The starting design was a 74-residue helical minibinder against a TraR/DksA family transcriptional regulator from an Actinomycetota bacterium.

Target sequence: MTDTTSQPFTKDELVEIRAGLAQQAATLRHDLADTRSDIDGITQDSGSAAGDDLADSGSKIFEREQEMYVAEQISESLSQVLFAIERIDEGTYGICEDCGLQIGRERLEAYPRATLCMSCKKRRAREG

Starting binder: SRIRFLYLIYRLLPVIDQADPADPAGDRLVAEINREFRAAVRAAGGNMTERMRELPREFEAYRLAWQRLRAAAQ

Predicted complex (target, then binder):
């Protein structure tokens, strides 16, 4: 209870979490490249079609919006995953960025890249 | 369909992160993702790429996380 090395996970668990995060980073990099390629393809199709079919044009705009959203989320997720790996290597994994208290074990098990404890996450959601 | 699958997963992640079991979007997104996966399996004819096999495993973790949040609230 007074242990100053109060990680919520054992050393073996951290090794497994790190390995999973590293695999996620590799997958995210690949998915980002694929998504950017898909965006370029949709943009080319829209330009070459000259906009003759309104229903088709609307569908392509919607697909582009989805792909741009996904690319943005992949980029953000990659940053979060790399940051989580860095924190594991530094010995600070699981410490809330805002309040400095421990992020709950159940939260990190569900969302390993979390950087905020539940209290701080809810506070930011109210502000944003 | 790969982009649609990812789009839905990335719509589900903030629902899990927010951890609000009353949010109706969680069940809806899980159902939509399941439908997209079944459609992708049918389109592949049982010959799925390694990447398509990896996405369902990641989704399974998020589905279980959401189910636990729902169960804890009831």
């Amino acid at each position: 209870m007074t242990d100053t090395t109060s990680q919520p996970f054992t050393k073996d668990e951290l090794v497994e979490i790190r390995a999973g995060l590293a695999q996620q980073a590799a997958t995210l990099r690949h998915d980002l490249a694929d998504t950017r390629s898909d965006i370029d393809g949709i943009t080319q199709d829209s330009g070459s079609a000259a906009g003759d079919d309104l229903a088709d044009s609307g569908s392509k705009i919607f697909e582009r919006e989805q792909e741009m959203y996904v690319a943005e989320q992949i980029s953000e997720s990659l940053s979060q995953v790399l940051f989580a790996i860095e924190r594991i290597d530094e010995g600070t994994y699981g410490i809330c960025e805002d309040c400095g208290l421990q992020i709950g074990r159940e939260r990190l098990e569900a969302y390993p890249r979390a950087t905020l404890c539940m209290s701080c996450k809810k506070r930011r959601a109210r502000e944003g | 369909s790969r982009i649609r699958f990812l789009y839905l997963i990335y719509r589900l992640l903030p629902v899990i992160d927010q951890a609000d079991p009353a949010d109706p979007a969680g069940d809806r997104l899980v159902a939509e993702i399941n439908r997209e996966f079944r459609a992708a399996v049918r389109a592949a004819g049982g010959n799925m790429t390694e990447r398509m096999r990896e996405l369902p495993r990641e989704f399974e973790a998020y589905r279980l996380a959401w189910q636990r949040l729902r169960a804890a609230a009831q």

The binder's first helix made most of the contacts, from R2 at the target's D38, through I3, L6, Y7 and Y10 along the target's helices, to D17 at the target's R107 and K121. The following loop and the third helix added support. All structures here were modeled, and all binding outcomes were predicted from them rather than measured.

The first mutant, Y7N/Y10D, replaced two tyrosines that lay against the target's Y69 and V70, and Q73 and I74, respectively. The edits lowered predicted affinity sharply, and no reliable pose emerged. Small polar side chains probably could not cover the surface the rings had occupied.

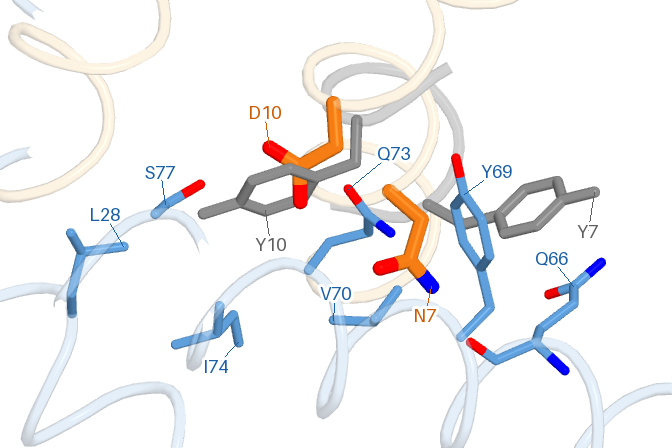
Y7N/Y10D overlaid on the earlier pose near target Y69, V70, Q73 and I74, with old side chains gray, new ones orange and target residues blue. Throughout, dashed lines are the polar contacts of just the one model drawn; the text counts only contacts that most of the models share.

D17L/Q18I altered the end of the first helix. D17 formed salt bridges with target R107 and K121, while Q18 only grazed target M118, K121 and A125. Predicted association was strongly disfavored relative to the incumbent, the best design so far. The binder's placement became uncertain, plausibly because leucine could not pair with the two positive charges.

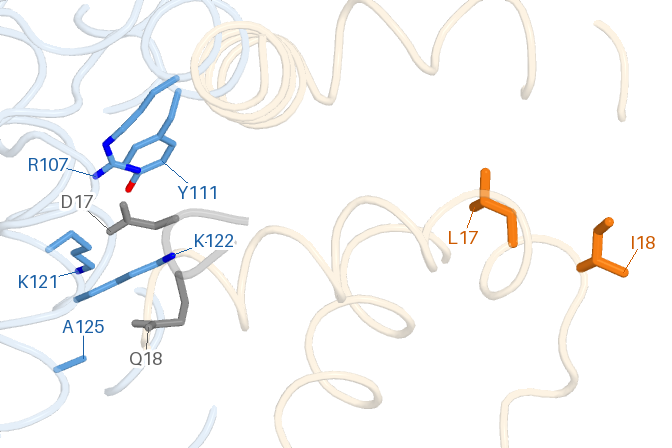
D17L/Q18I overlaid on the earlier pose near target R107, Y111 and K121.

Y10N/R51A changed the tyrosine on target Q73 and I74 and a third-helix arginine that brushed target D31. This mutant was modeled as much the weaker binder. It had no dependable pose, leaving the lost ring as a suspected cause.

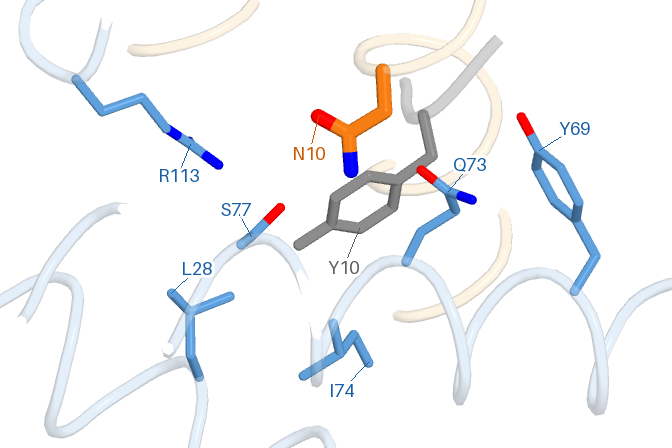
Y10N overlaid on the earlier pose near target Q73 and I74.

Y10E/A19D put acids in place of that tyrosine and a loop alanine resting on target M118. The binder was expected to bind far less tightly. Its contacts could not be established, but burying charges against the target's nonpolar I74 and M118 would probably be costly.

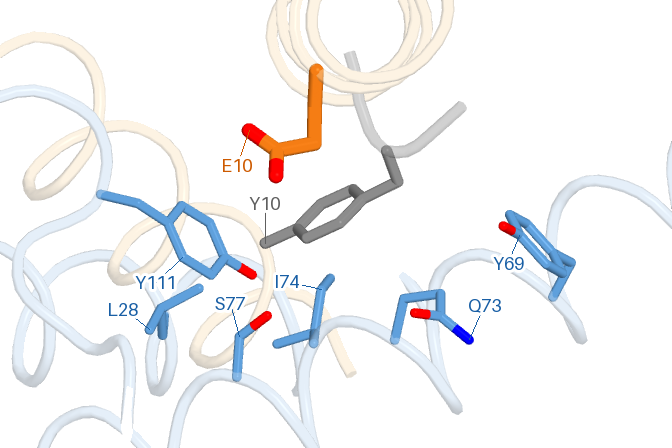
Y10E overlaid on the earlier pose near target Q73, I74 and S77.

R51Y/E54D edited the third helix, where R51 lightly touched target D31 and E54 had no lasting partner. The pair lowered predicted affinity and left the pose unresolved. Losing a positive charge near the target's aspartate may have mattered.

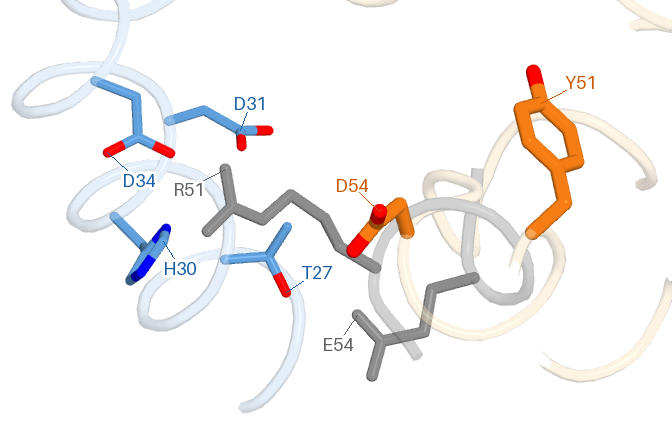
R51Y/E54D overlaid on the earlier pose near target H30, D31 and D34.

R51L/E54Y made the same two peripheral positions uncharged and more hydrophobic. Computed association was disfavored relative to the incumbent, still the starting design. Again there was no trustworthy pose, and again the arginine's charge was gone.

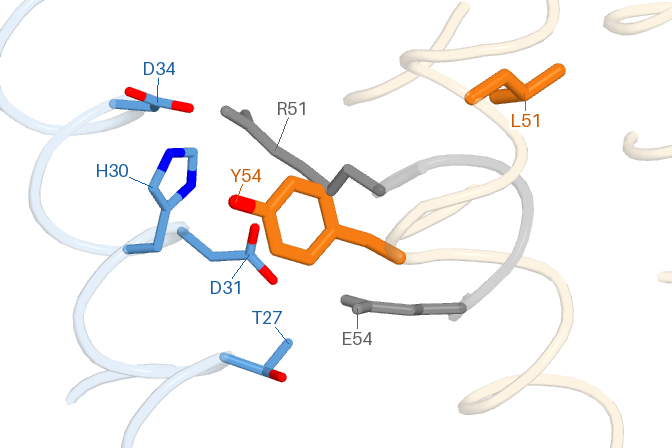
R51L/E54Y with target T27, H30, D31 and D34.

R2H/L64E replaced the arginine paired with target D38 and a third-helix leucine that made no consistent target contact. This mutant was predicted to be the stronger binder and became the incumbent. Neither new residue held on to the target. Elsewhere, binder L69 gained contact with target A110, and binder I3 lost target Q66. These contacts did not readily explain the gain.

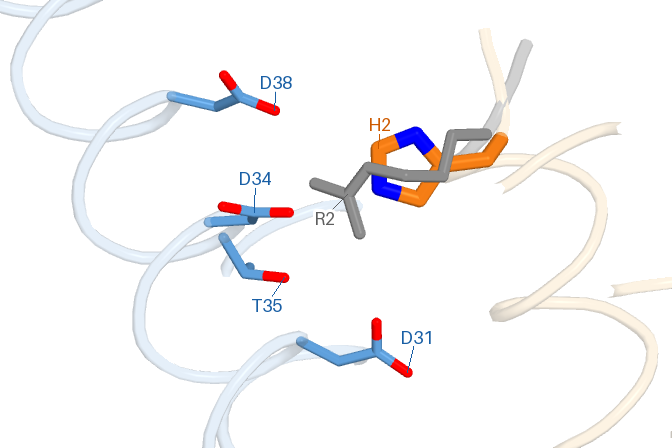
R2H with target D34, T35 and D38.

I3M/L13E changed two first-helix residues, I3 against target E67 and L13 against target Y111. The binder was expected to bind more tightly, and both edits were kept. M3 reached target T35, E67 and V70. E13 stayed against target Y111 while adding a hydrogen bond to target S77 and a salt bridge to target R113, and binder D20 paired with target K122. Either broader packing or the new polar contacts could have helped.

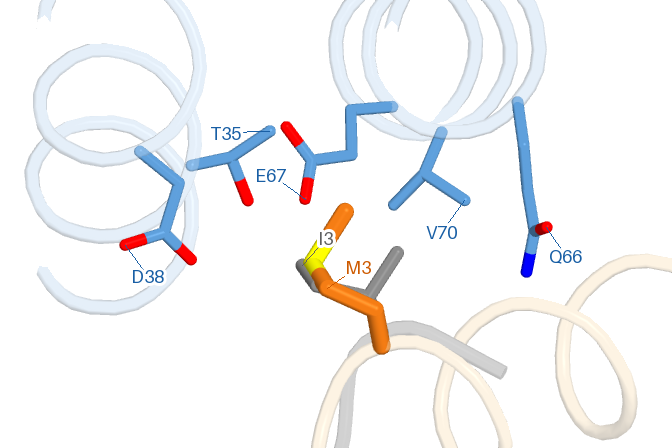
I3M with target T35, E67 and V70.

D17L/A65E removed the aspartate bridging target R107 and K121 and put an acid where A65 sat on target A110. The edits cut predicted affinity steeply, with no credible pose. Lost charge pairing and crowding at a close alanine contact were both plausible causes.

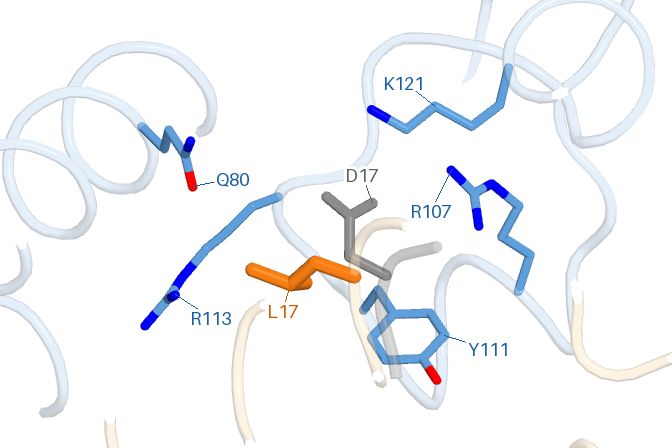
D17L with target R107, Y111 and K121.

L6K/E13S replaced the leucine on target V70 and the glutamate engaging target S77, Y111 and R113. Modeled association was heavily disfavored. K6 only skimmed target D31, D34, T35 and V70, and S13 scarcely reached target Y111 and R113. Although binder Y10 picked up target V70, two firm contact points had apparently been traded for loose ones.

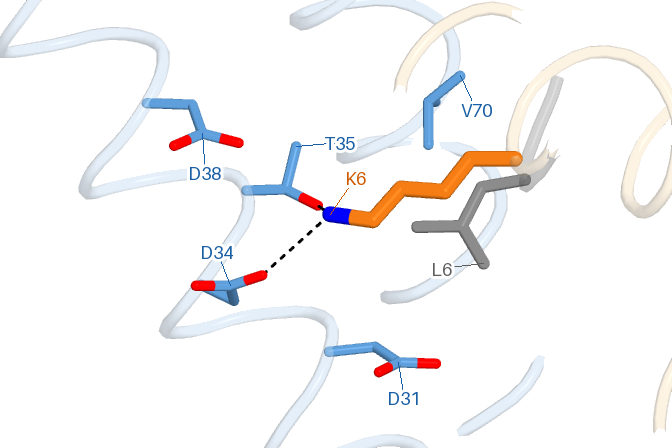
L6K with target D31, D34, T35 and V70.

Y10M/I16K altered the tyrosine on target Q73 and I74 and a first-helix isoleucine on target A110 and Y111. The mutant was computed to be a far weaker binder and could not be placed reliably. Methionine may have been a poor substitute for a flat ring, and lysine a poor match for a largely nonpolar patch.

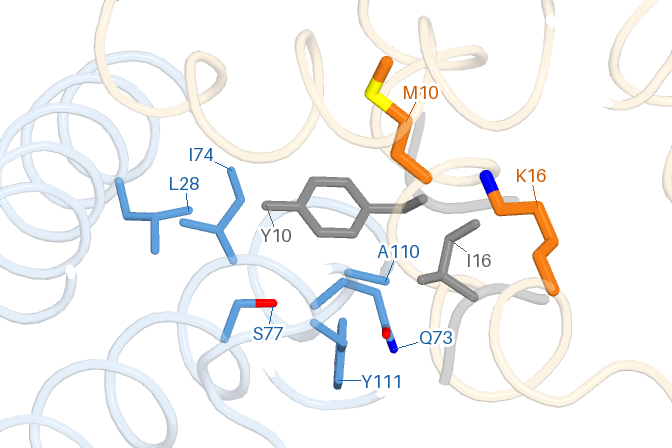
Y10M/I16K overlaid on the earlier pose near target Q73, I74, A110 and Y111.

M3I/P14N restored isoleucine where methionine touched target T35, E67 and V70, and replaced a first-helix proline with no stable target contact. The binder was expected to bind more tightly and became the incumbent. I3 lay against target T35, Q66 and E67, and N14 hydrogen-bonded to target Y69. Binder P21 and L69 gained target M118 and E106, respectively, while binder E13 slipped off target Y111. The new hydrogen bond may have helped, as may removing proline, which interrupts a helix's backbone hydrogen bonding.

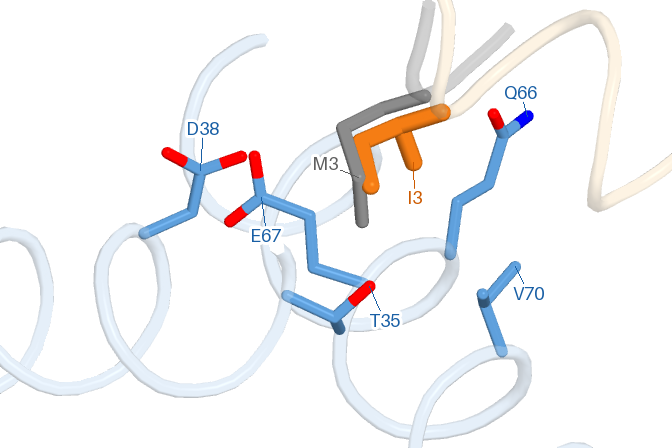
M3I with target T35, Q66 and E67.

R51H/A72H changed R51, by now in a salt bridge with target D31, and A72, which touched target E106 from the third helix. The pair reduced predicted affinity. H72 added a hydrogen bond to target E106, but H51 lost hold of the target, suggesting that the new bond did not repay the missing salt bridge.

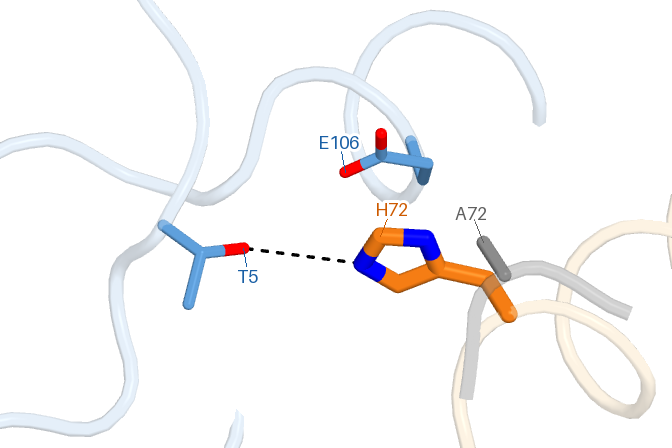
A72H with target T5 and E106.

E13R/D17G replaced two acids, one paired with target R113 and the other with target R107 and K121. Predicted association was strongly disfavored. R13 put a positive charge beside target R113, and G17 kept only the backbone hydrogen bond to target R107. Repulsion and lost salt bridges probably outweighed gains elsewhere, including a hydrogen bond from binder Q18 to target K121.

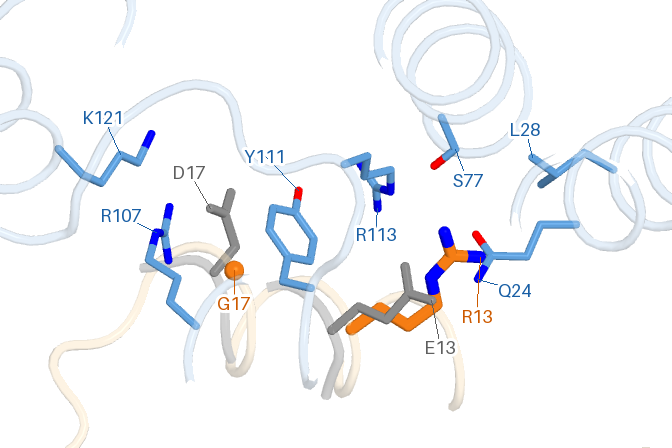
E13R/D17G with target R107, Y111, R113 and K121.

Y10F/D20Y took the hydroxyl off the ring on target Q73 and I74 and replaced the loop aspartate paired with target K122. This mutant was modeled as much the weaker binder. With no convincing pose, the contacts could not show whether the hydroxyl or the charge mattered more.

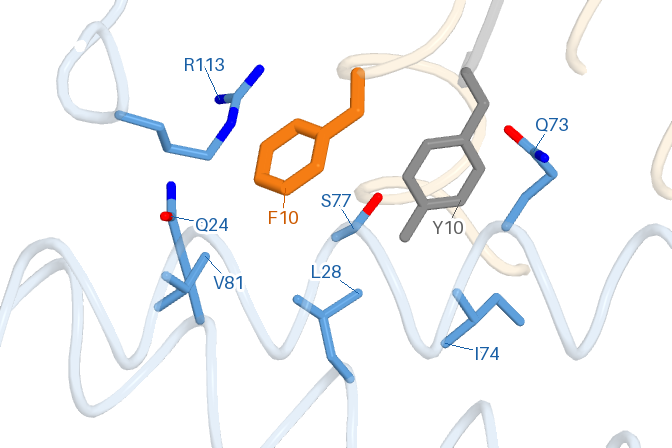
Y10F with target Q73, I74, S77 and R113.

H2R/E13L restored two starting residues, where H2 grazed target D34 and D38 and E13 paired with target R113. The binder was expected to bind more tightly, and both edits were carried forward. R2 regained its salt bridge to target D38 and hydrogen-bonded to target T35 and the backbone of target D34, while L13 settled on target Y111. Arginine's reach and leucine's packing together seemed to outweigh the surrendered salt bridge.

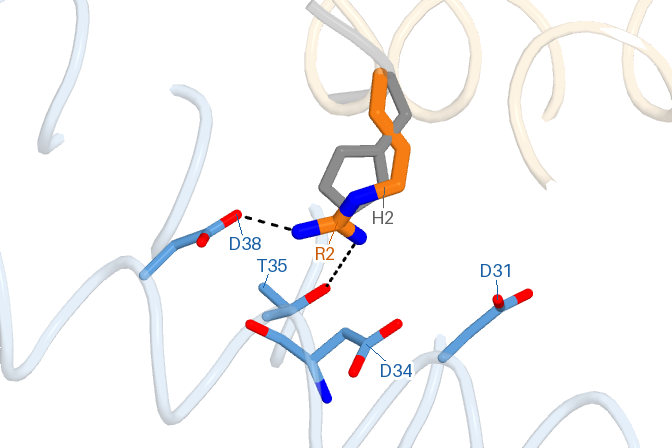
H2R with target D34, T35 and D38.

Y10F/A65L changed the tyrosine on target Q73 and I74 and enlarged the alanine on target A110. The edits lowered predicted affinity greatly. Both new residues kept the same partners, so the contacts did not explain the drop. The missing hydroxyl or the added bulk might have been responsible.

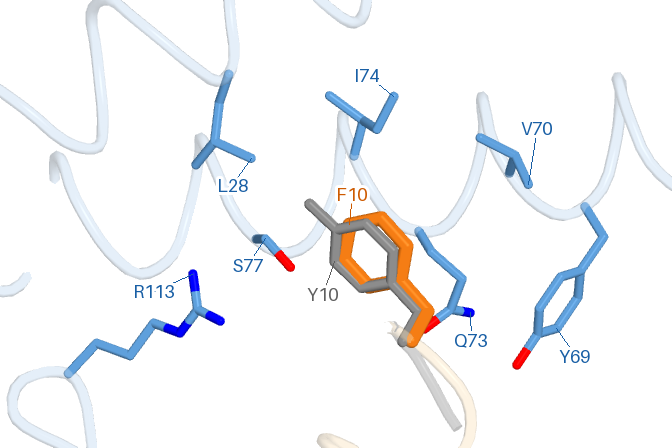
Y10F with target V70, Q73, I74 and S77.

I3M/A72F replaced the isoleucine on target T35, Q66, E67 and V70 and the alanine on target E106. Computed association was disfavored relative to the incumbent. F72 still touched target E106, but M3 lacked the contact with target Q66, and binder R2 lost its hydrogen bond to target T35. Since I3M had earlier been part of a gain, its effect may have depended on the neighboring arginine, or the phenylalanine may have been the liability.

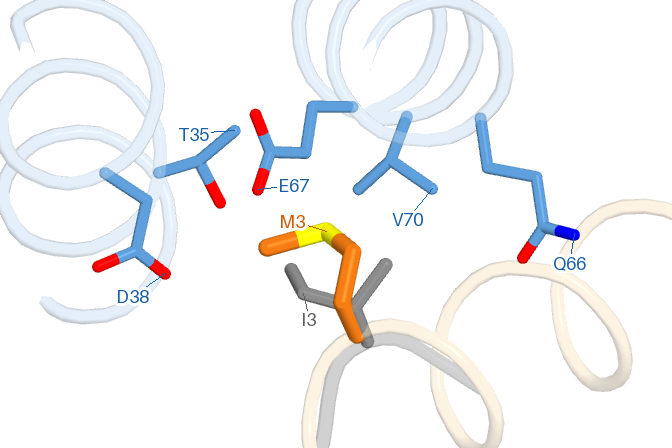
I3M with target T35, Q66, E67 and V70.

The best design overall was the incumbent produced by H2R/E13L: SRIRFLYLIYRLLNVIDQADPADPAGDRLVAEINREFRAAVRAAGGNMTERMRELPREFEAYREAWQRLRAAAQ

It was predicted to bind far better than the start, yet differed only by P14N/L64E, because positions 2, 3 and 13 had all reverted. Of the two new residues, only N14 touched the target steadily, and neither edit was tested alone.

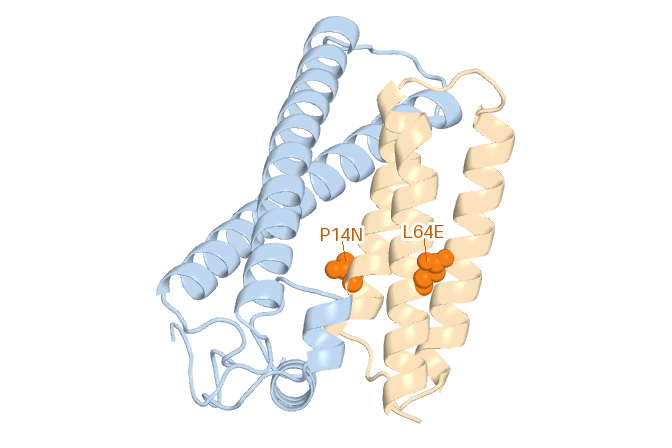
The final complex, with the target pale blue, the binder pale orange and the P14N/L64E side chains as orange spheres.

For this target, the predictions favored a first helix with complementary charges at its ends: arginine at 2 for the target's D38, and aspartate at 17 for its R107 and K121. Between them, they favored aliphatic side chains at 3, 6, 13 and 16, tyrosines at 7 and 10, and asparagine in place of proline at 14, facing the target's Y69. Support came from binder D20 and R51, paired with the target's K122 and D31, and from nonpolar packing by binder P21, A65, L69 and A72.

Because edits came in pairs, the warnings were less specific. The predictions disfavored designs that replaced binder Y10, even with phenylalanine, gave up the charges at 17, 20 or 51, or enlarged the alanines at 65 and 72. They also went against designs with charges at the nonpolar contacts made by positions 6, 16 and 19, or with a positive side chain facing the target's R113.